Client: My target is a Roadblock/LAMTOR2 domain-containing protein from Hymenobacter: MRIPFLNQLVVKKITGDAVGASRSSAEALIRDLLRELPELVAVAVMDTASSKMVAAYTATAKFDPYKLPTRSTDLFRGLQRMLGAPWLQGQQVNDLVLVLDEQLHCLRPLSQGRQICYLVVLLADTNMSLVRDVLRRHTY

The starting design is a 68-residue minibinder: MKENEIVVYFFNTPLPFSLVFELKTDDGVARYRVFPKRPPSKSKDSLPPISEELRKLLIDFVEAILKN

A model of the two together, with the target as the first chain:
């Protein structure tokens, strides 16, 4: 006997390891990004100190945001240390953008740096300035 | 087999100021652009050499994306 719902459409889901207000704020950010960025491939909100996934979404099985928290948080912290150099003293990272193939990857601090947001979008119908502005407007 | 290379420079164009890092891979060039929160109070014509720690972090991040 076959279960009748095996062929149902996969519903887009926000996942994560956090609960409570921390999770709710990250989910709200993800929903806003999904609304404004139709080319969004994936997004992850991560605790900067522990590298734990607060909330995540991916539009494709071909890109797993759960493989990125350690490398993302390590890179962000490394860039913050570099900005402590004398000629950049008093600086903080506002955001990081990586262009790779036809993809735009962004890292941006949330919650005064206690969390970071990673996202990746396809560049087909968008540009760096638009993506950075959308992310900035929903940053908490 | 050739190791990944990073060419480091800063981008001195009209505001906003950004630091640009290029990682050369077997498959092409990955370009990082780091935006500081505000313009620096002093400017320099060249970027000091990046630390080996930062170089590894840049390479590791691109590799994690490419292996995904």
């Amino acid at each position: 006997m076959r279960i009748p719902f095996l062929n149902q459409l996969v519903v887009k889901k926000i996942t994560g390891d956090a609960v409570g207000a921390s999770r709710s704020s990250a989910e709200a950010l993800i929903r806003d990004l999904l609304r404004e960025l139709p080319e969004l491939v994936a997004v992850a909100v991560m605790d900067t100190a522990s590298s734990k996934m607060v909330a995540a979404y991916t539009a494709t099985a071909k890109f797993d945001p759960y493989k990125l928290p350690t490398r993302s948080t390590d890179l962000f912290r490394g860039l913050q240390r570099m900005l402590g150099a004398p000629w950049l003293q008093g600086q903080q990272v506002n955001d990081l953008v990586l262009v790779l193939d036809e993809q735009l990857h962004c890292l941006r601090p949330l919650s005064q740096g206690r969390q970071i947001c990673y996202l990746v979008v396809l560049l087909a119908d968008t540009n760096m300035s638009l993506v950075r502005d959308v992310l900035r407007r929903h940053t908490y | 087999m050739k190791e990944n290379e990073i060419v480091v420079y800063f981008f001195n164009t009209p505001l906003p100021f950004s630091l640009v890092f290029e990682l050369k891979t077997d498959d092409g060039v990955a370009r990082y652009r780091v935006f500081p929160k505000r313009p620096p109070s002093k400017s320099k014509d060249s970027l000091p050499p990046i630390s080996e720690e930062l170089r590894k972090l840049l390479i590791d991040f691109v590799e994690a994306i490419l292996k995904n």

How does it sit?

Consultant: All structures and binding effects here are computed predictions rather than experimental measurements. The binder's third strand, Arg31 to Phe35, pairs backbone to backbone with the target strand spanning Asn94 to Val99. The following loop runs past target Gln91 and Trp87. The binder's helix covers a largely hydrophobic surface including target Leu75, Leu79, Leu98 and Leu100.

Client: What does L57R+D60Y do?

Consultant: This mutant ranks worse than the start, which remains the working design. In the binder's helix, Leu57 lies against target Asp74 and Leu75. Arg57 hydrogen-bonds to the Asp74 backbone but leaves Leu75 and approaches target Arg81, where like charges may repel. Tyr60 keeps Asp60's contact with target Arg71 and adds a hydrogen bond, but the binder sits differently.

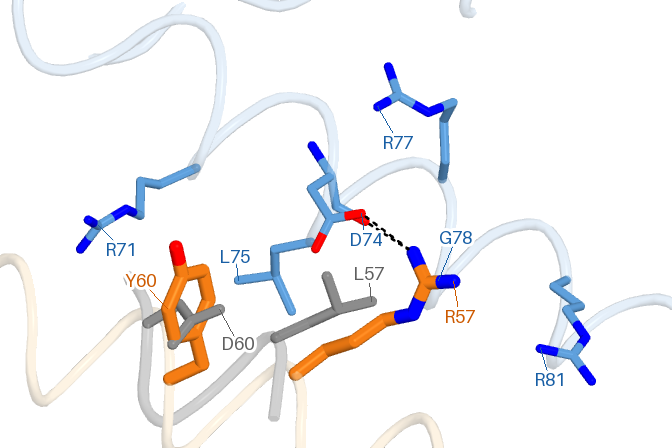
L57R+D60Y near target Arg71, Asp74 and Arg81, with old side chains gray, new ones orange and target residues blue. These views use one predicted model apiece and draw its polar contacts as dashes; only those that persist from model to model count as bonds in the text.

Client: And P36Y+I65T?

Consultant: Predicted affinity falls. At the end of the binder's third strand, Tyr36 trades proline's contact with target Gln91 for Trp87 and Leu88. In the helix, Thr65 hydrogen-bonds to target Tyr118 but loses Ile65's contact with target Leu100. The new contacts apparently fail to compensate.

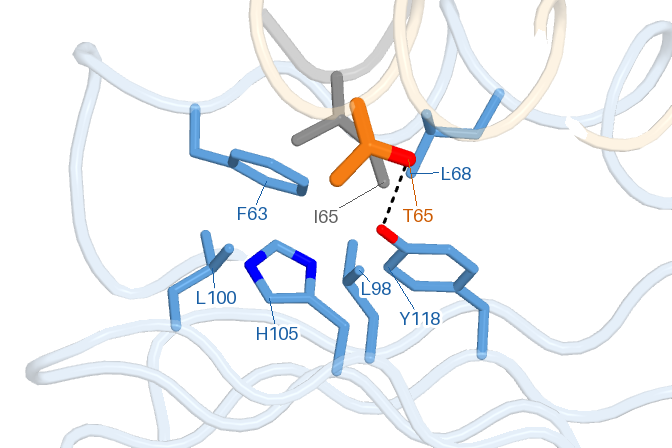
I65T among target Leu98, Leu100, His105 and Tyr118.

Client: How about R38F+L57I?

Consultant: It is predicted to bind far worse. Binder loop residue Arg38 hydrogen-bonds with target Gly90 and Gln91, whereas Phe38 finds no lasting partner. Ile57 retains leucine's contacts, so I suspect the loop substitution, although the helix also loses contact with target Leu100.

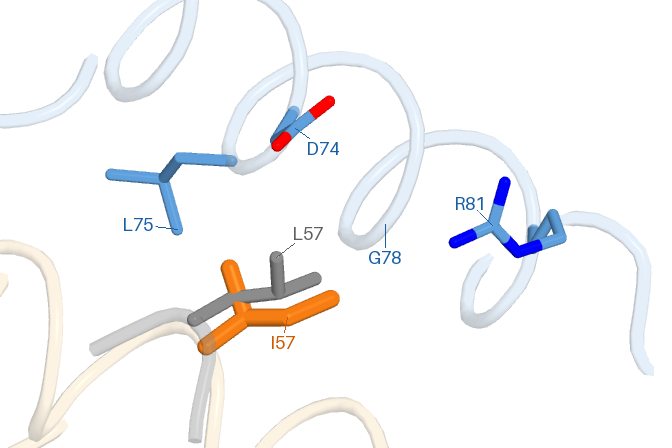
L57I beside target Asp74 and Leu75.

Client: What happens with V8T+P40L?

Consultant: The modelled interaction gets stronger, and this becomes the working design. Position 8, in the binder's first strand, has no steady target contact either way. In the loop, Pro40 only grazes the target, while Leu40 rests against target Gln91, as Arg38 now does too. A snugger loop could explain the gain, though neither substitution appears alone.

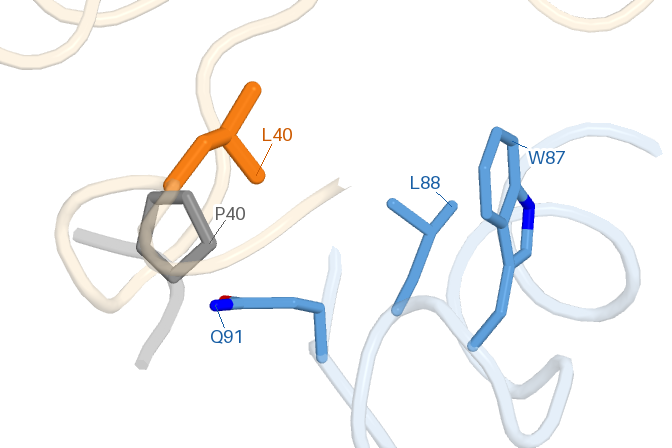
P40L beside target Trp87, Leu88 and Gln91.

Client: What if we add A30F+F35E?

Consultant: That ranks far worse. Both lie in the binder's third strand, where position 30 only skims the target with either residue. Phe35 pairs with the backbone of target Asn94 and Asp95 and lies against Val97, Met128 and Arg132. Glu35 loses all this, and the binder moves. A charged side chain probably suits that partly hydrophobic patch poorly.

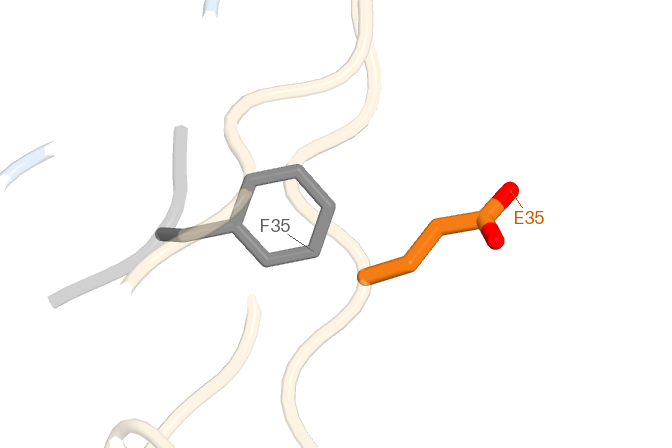
F35E, with the old binder overlaid on the new pose and no target residue near enough to draw.

Client: And P36I+K37L?

Consultant: Predicted affinity falls sharply. Where the binder's third strand becomes loop, Pro36 touches target Gln91 and Lys37 pairs with the backbone of target Gln92. Their replacements hardly reach the target, and the repositioned binder loses Arg31's pairing with target Val99. This junction may help align the strand.

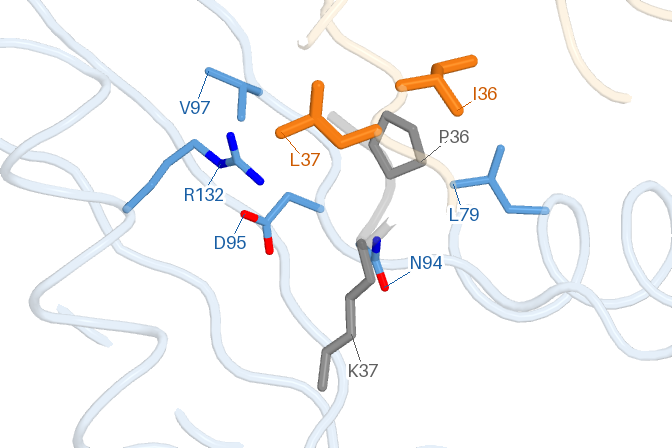
P36I+K37L near target Asn94, Asp95 and Arg132, with the old binder overlaid on the new pose.

Client: What about P36D+E53F?

Consultant: It is predicted to be strongly deleterious. The substitutions remove the proline that touches target Gln91 and the helix glutamate that forms a salt bridge with target Arg81 in the starting design. The binder cannot be placed reliably, so the new contacts are unknown.

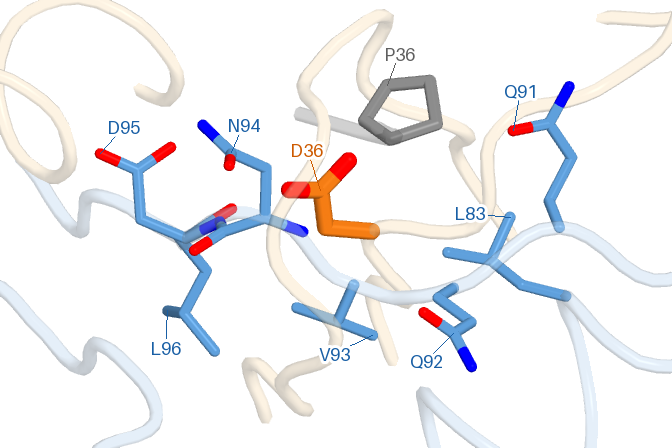
P36D overlaid on the earlier design's pose, near target Gln91 to Leu96.

Client: How does N4Q+P14D fare?

Consultant: It ranks better and becomes the working design, retaining V8T+P40L. Neither of these binder loop positions holds a target contact before or after, so direct contacts don't explain the gain. Elsewhere, binder Tyr9 replaces Leu19 against target Met82, and binder Phe21 reaches target Leu79, suggesting an indirect effect.

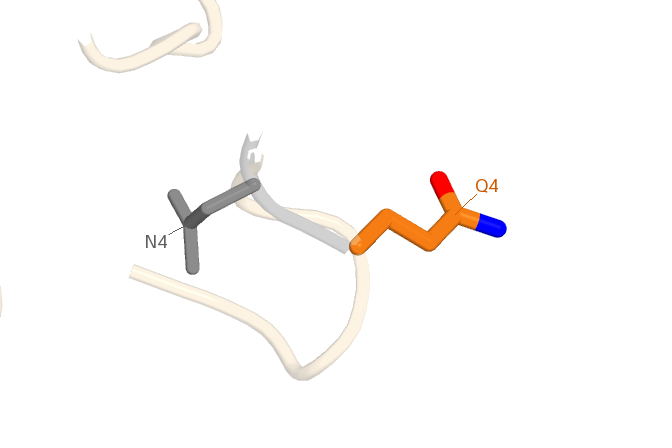
N4Q, with the old binder overlaid on the new pose and no target residue within drawing range.

Client: What does Y9L+N12F do?

Consultant: The modelled interaction gets much weaker. In the binder's first strand, Leu9 leaves tyrosine's partner, target Met82, for Leu96 and Leu98. Phe12, unlike the unengaged Asn12, pairs with target Asn94 and Asp95, taking Phe35's usual place. The first strand seems to displace the third, in an apparently poorer arrangement.

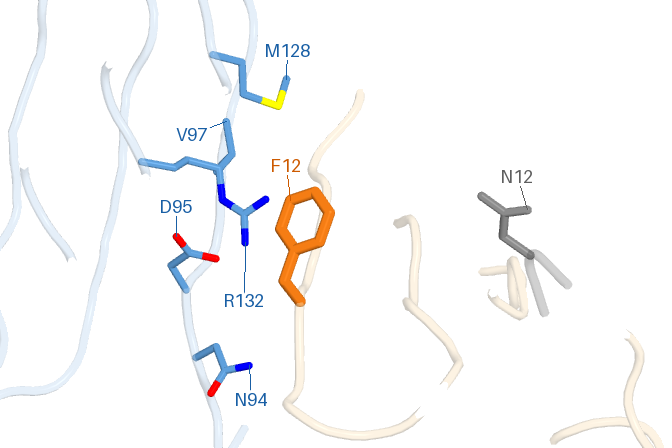
N12F by target Asn94, Asp95, Val97 and Arg132, with the old binder overlaid on the new pose.

Client: And Y9L+F10Y?

Consultant: This mutant is predicted to bind far worse. Leu9 loses the contact with target Met82, and its first-strand neighbor at position 10 stays off the target with either ring. The binder resettles with its Ser18, rather than Arg31, paired to target Val99. Tyr9 may help hold the original arrangement.

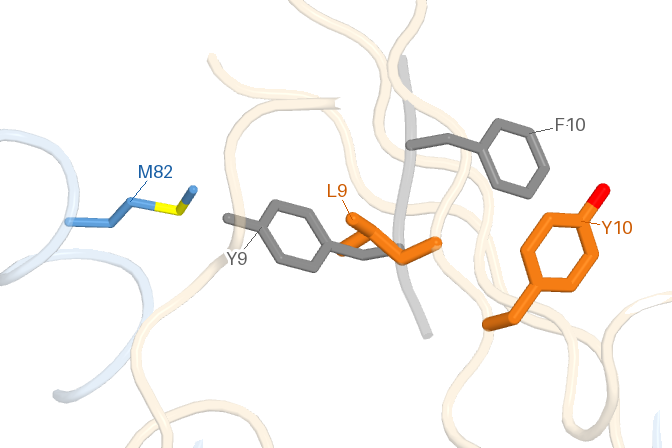
Y9L+F10Y near target Met82.

Client: What about F10Y+P48D?

Consultant: Predicted affinity falls steeply. Binder Tyr10, like Phe10, holds no target contact. Loop residue Pro48 rests on target Trp87, but Asp48 does not, and the binder changes position. Proline's nonpolar ring plausibly suits tryptophan better than a carboxylate does, though F10Y may contribute.

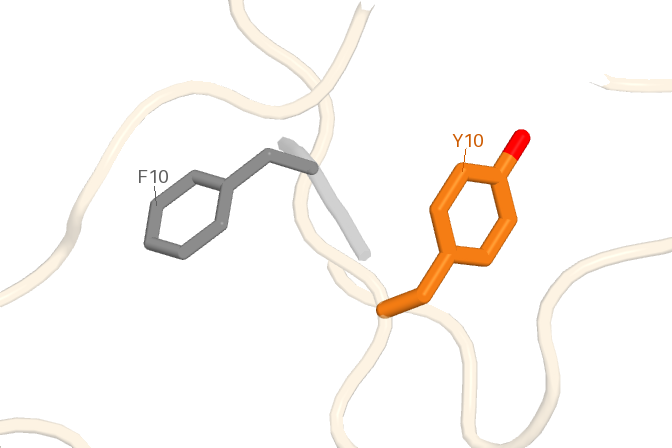
F10Y, with the old binder overlaid on the new pose and no target residue close enough to show.

Client: And F10Y+N12F together?

Consultant: The mutant ranks worse. Both first-strand positions, previously unengaged, now pair with the target's strand: Tyr10 with Val97, and Phe12 with Asn94 and Asp95. The binder rearranges, giving up contacts with target Leu79, Met82 and Leu88. As in the other N12F mutant, the extra aromatic residue seems to encourage a competing pairing.

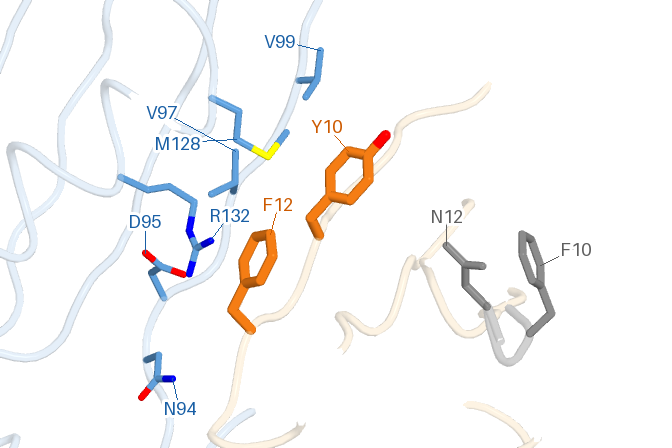
F10Y+N12F along target Asn94 to Val99, with the old binder overlaid on the new pose.

Client: How about F35L+L58Y?

Consultant: That is predicted to be highly deleterious. Binder Leu35 keeps none of Phe35's contacts, and in the helix Tyr58 only brushes target Leu75, which Leu58 sits against. The binder moves, and its first strand pairs with target Val99. Losing the ring at 35 or adding bulk at 58 could be responsible.

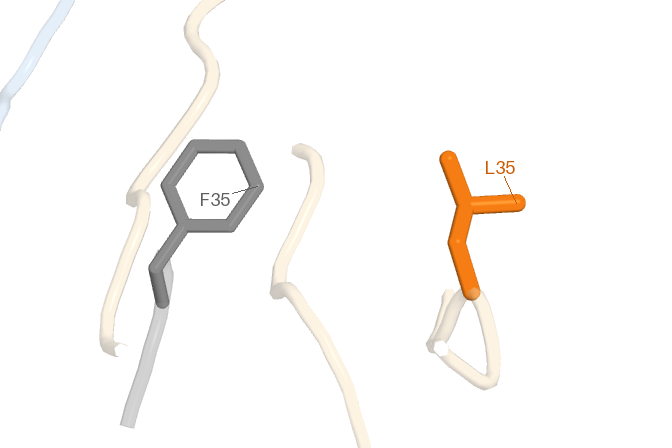
F35L, with the old binder overlaid on the new pose and no target residue near enough to draw.

Client: What does D27Q+L58W give?

Consultant: A much weaker modelled interaction. Binder loop position 27 is off the target either way. Trp58 keeps leucine's contact with target Leu75 and adds Leu79, but binder Phe21 loses Leu79 and binder Phe11 loses target Leu88. The large ring may crowd its neighbors.

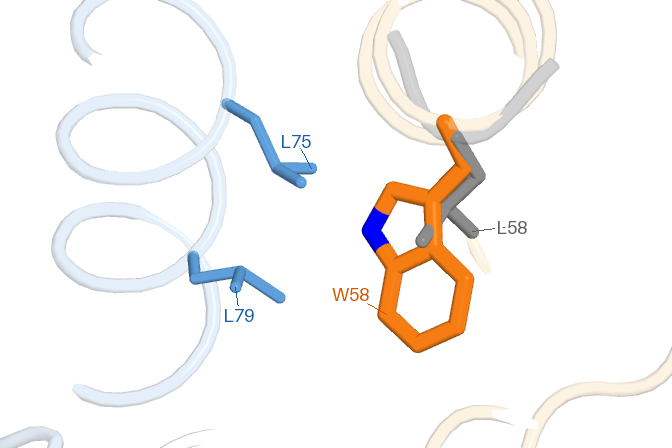
L58W against target Leu75 and Leu79.

Client: And F35I+P39T?

Consultant: It ranks far worse. Binder Ile35 loses phenylalanine's strand contacts, and in the loop Thr39 loses the hydrogen bond from Pro39's backbone to target Gln91. The binder slips out of place. Hydrophobicity alone may be insufficient at 35, though losing proline's rigidity could also matter.

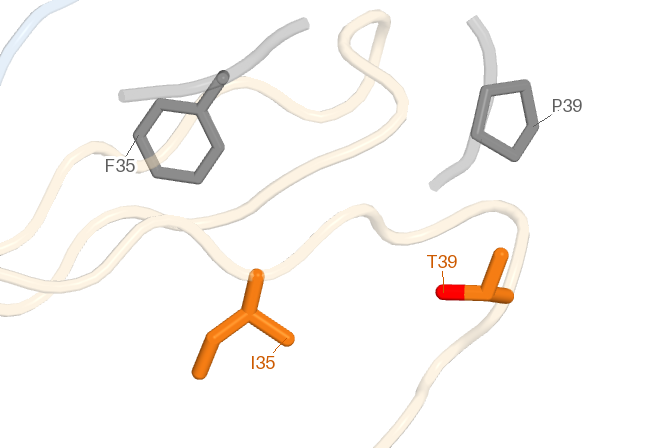
F35I+P39T, with the old binder overlaid on the new pose and no target residue within drawing range.

Client: What happens with F21K+F35L?

Consultant: Predicted affinity falls a long way. Phe21, in the binder's second strand, covers target Leu79 and Met82, a greasy surface presumably ill suited to lysine. Neither Lys21 nor Leu35 holds onto the target, and the displaced binder loses its Arg31 pairing with target Val99.

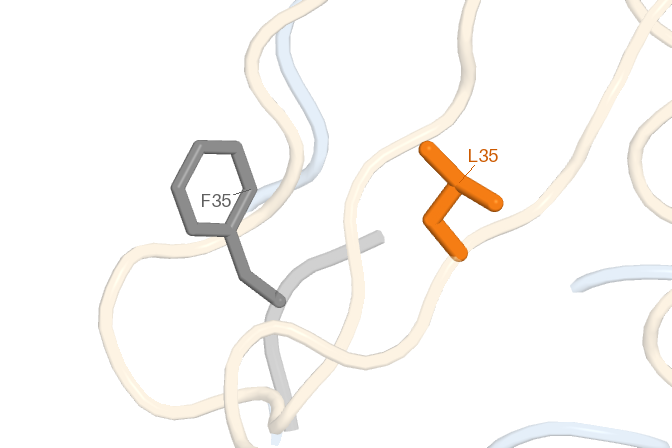
F35L, with the old binder overlaid on the new pose and no target residue close enough to show.

Client: And F35Q+I65V?

Consultant: It is predicted to bind much worse. Polar Gln35 loses the contacts of binder Phe35, and the complex rearranges. In the helix, the shorter Val65 touches target Leu98 instead of Leu100 and His105. Every mutant replacing Phe35 loses that site, which suggests the ring matters, although each carries a second substitution.

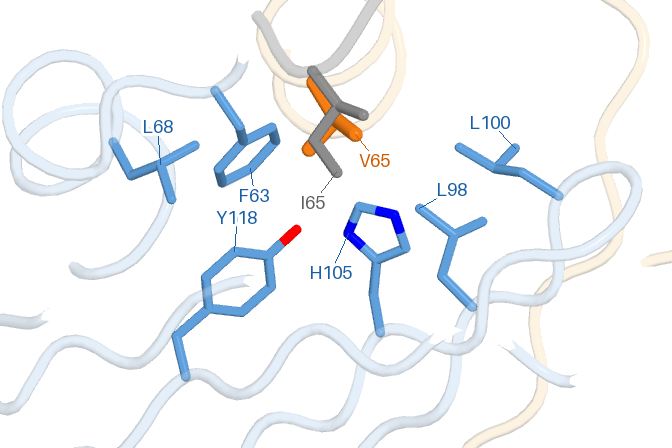
I65V among target Leu98, Leu100 and His105.

Client: Which design is best overall?

Consultant: The working design, carrying V8T+P40L and N4Q+P14D, ranks far better than the start and has a confidently predicted interface. Its sequence is: MKEQEIVTYFFNTDLPFSLVFELKTDDGVARYRVFPKRPLSKSKDSLPPISEELRKLLIDFVEAILKN

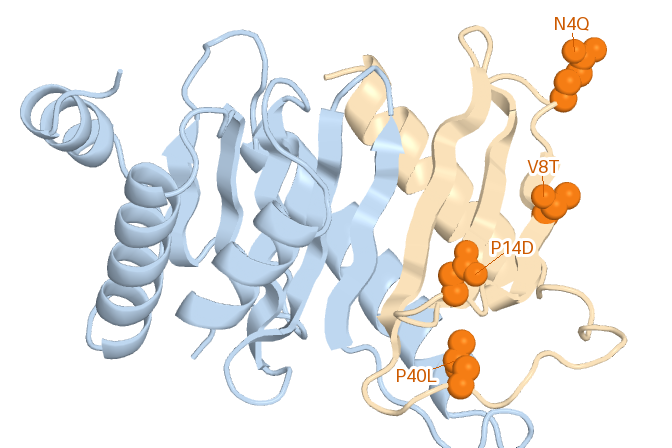
The whole final complex, with the target pale blue, the binder pale orange and side chains differing from the start as orange spheres.

Client: So what does this target want from a binder?

Consultant: With the caution that every substitution comes paired, the predictions favor a strand, binder Arg31 to Phe35, hydrogen-bonded along target Asn94 to Val99, with an aromatic ring at 35. They favor keeping binder Pro36, Lys37, Arg38 and Pro39 along the target's Gln91 loop, with leucine at 40 and nonpolar Pro48 against target Trp87.

The target's hydrophobic face appears to want aromatic Tyr9 and Phe21 over its Met82, leucines at binder positions 57 and 58 over its Leu75, and binder Ile65 reaching its Leu100. Binder Phe61 also spans target Leu75, Leu98 and Tyr118, though no mutant tests it.

The predictions argue against charges on these nonpolar patches, a positive charge near target Arg81, large rings at binder position 58, and first-strand substitutions that invite a rival strand pairing.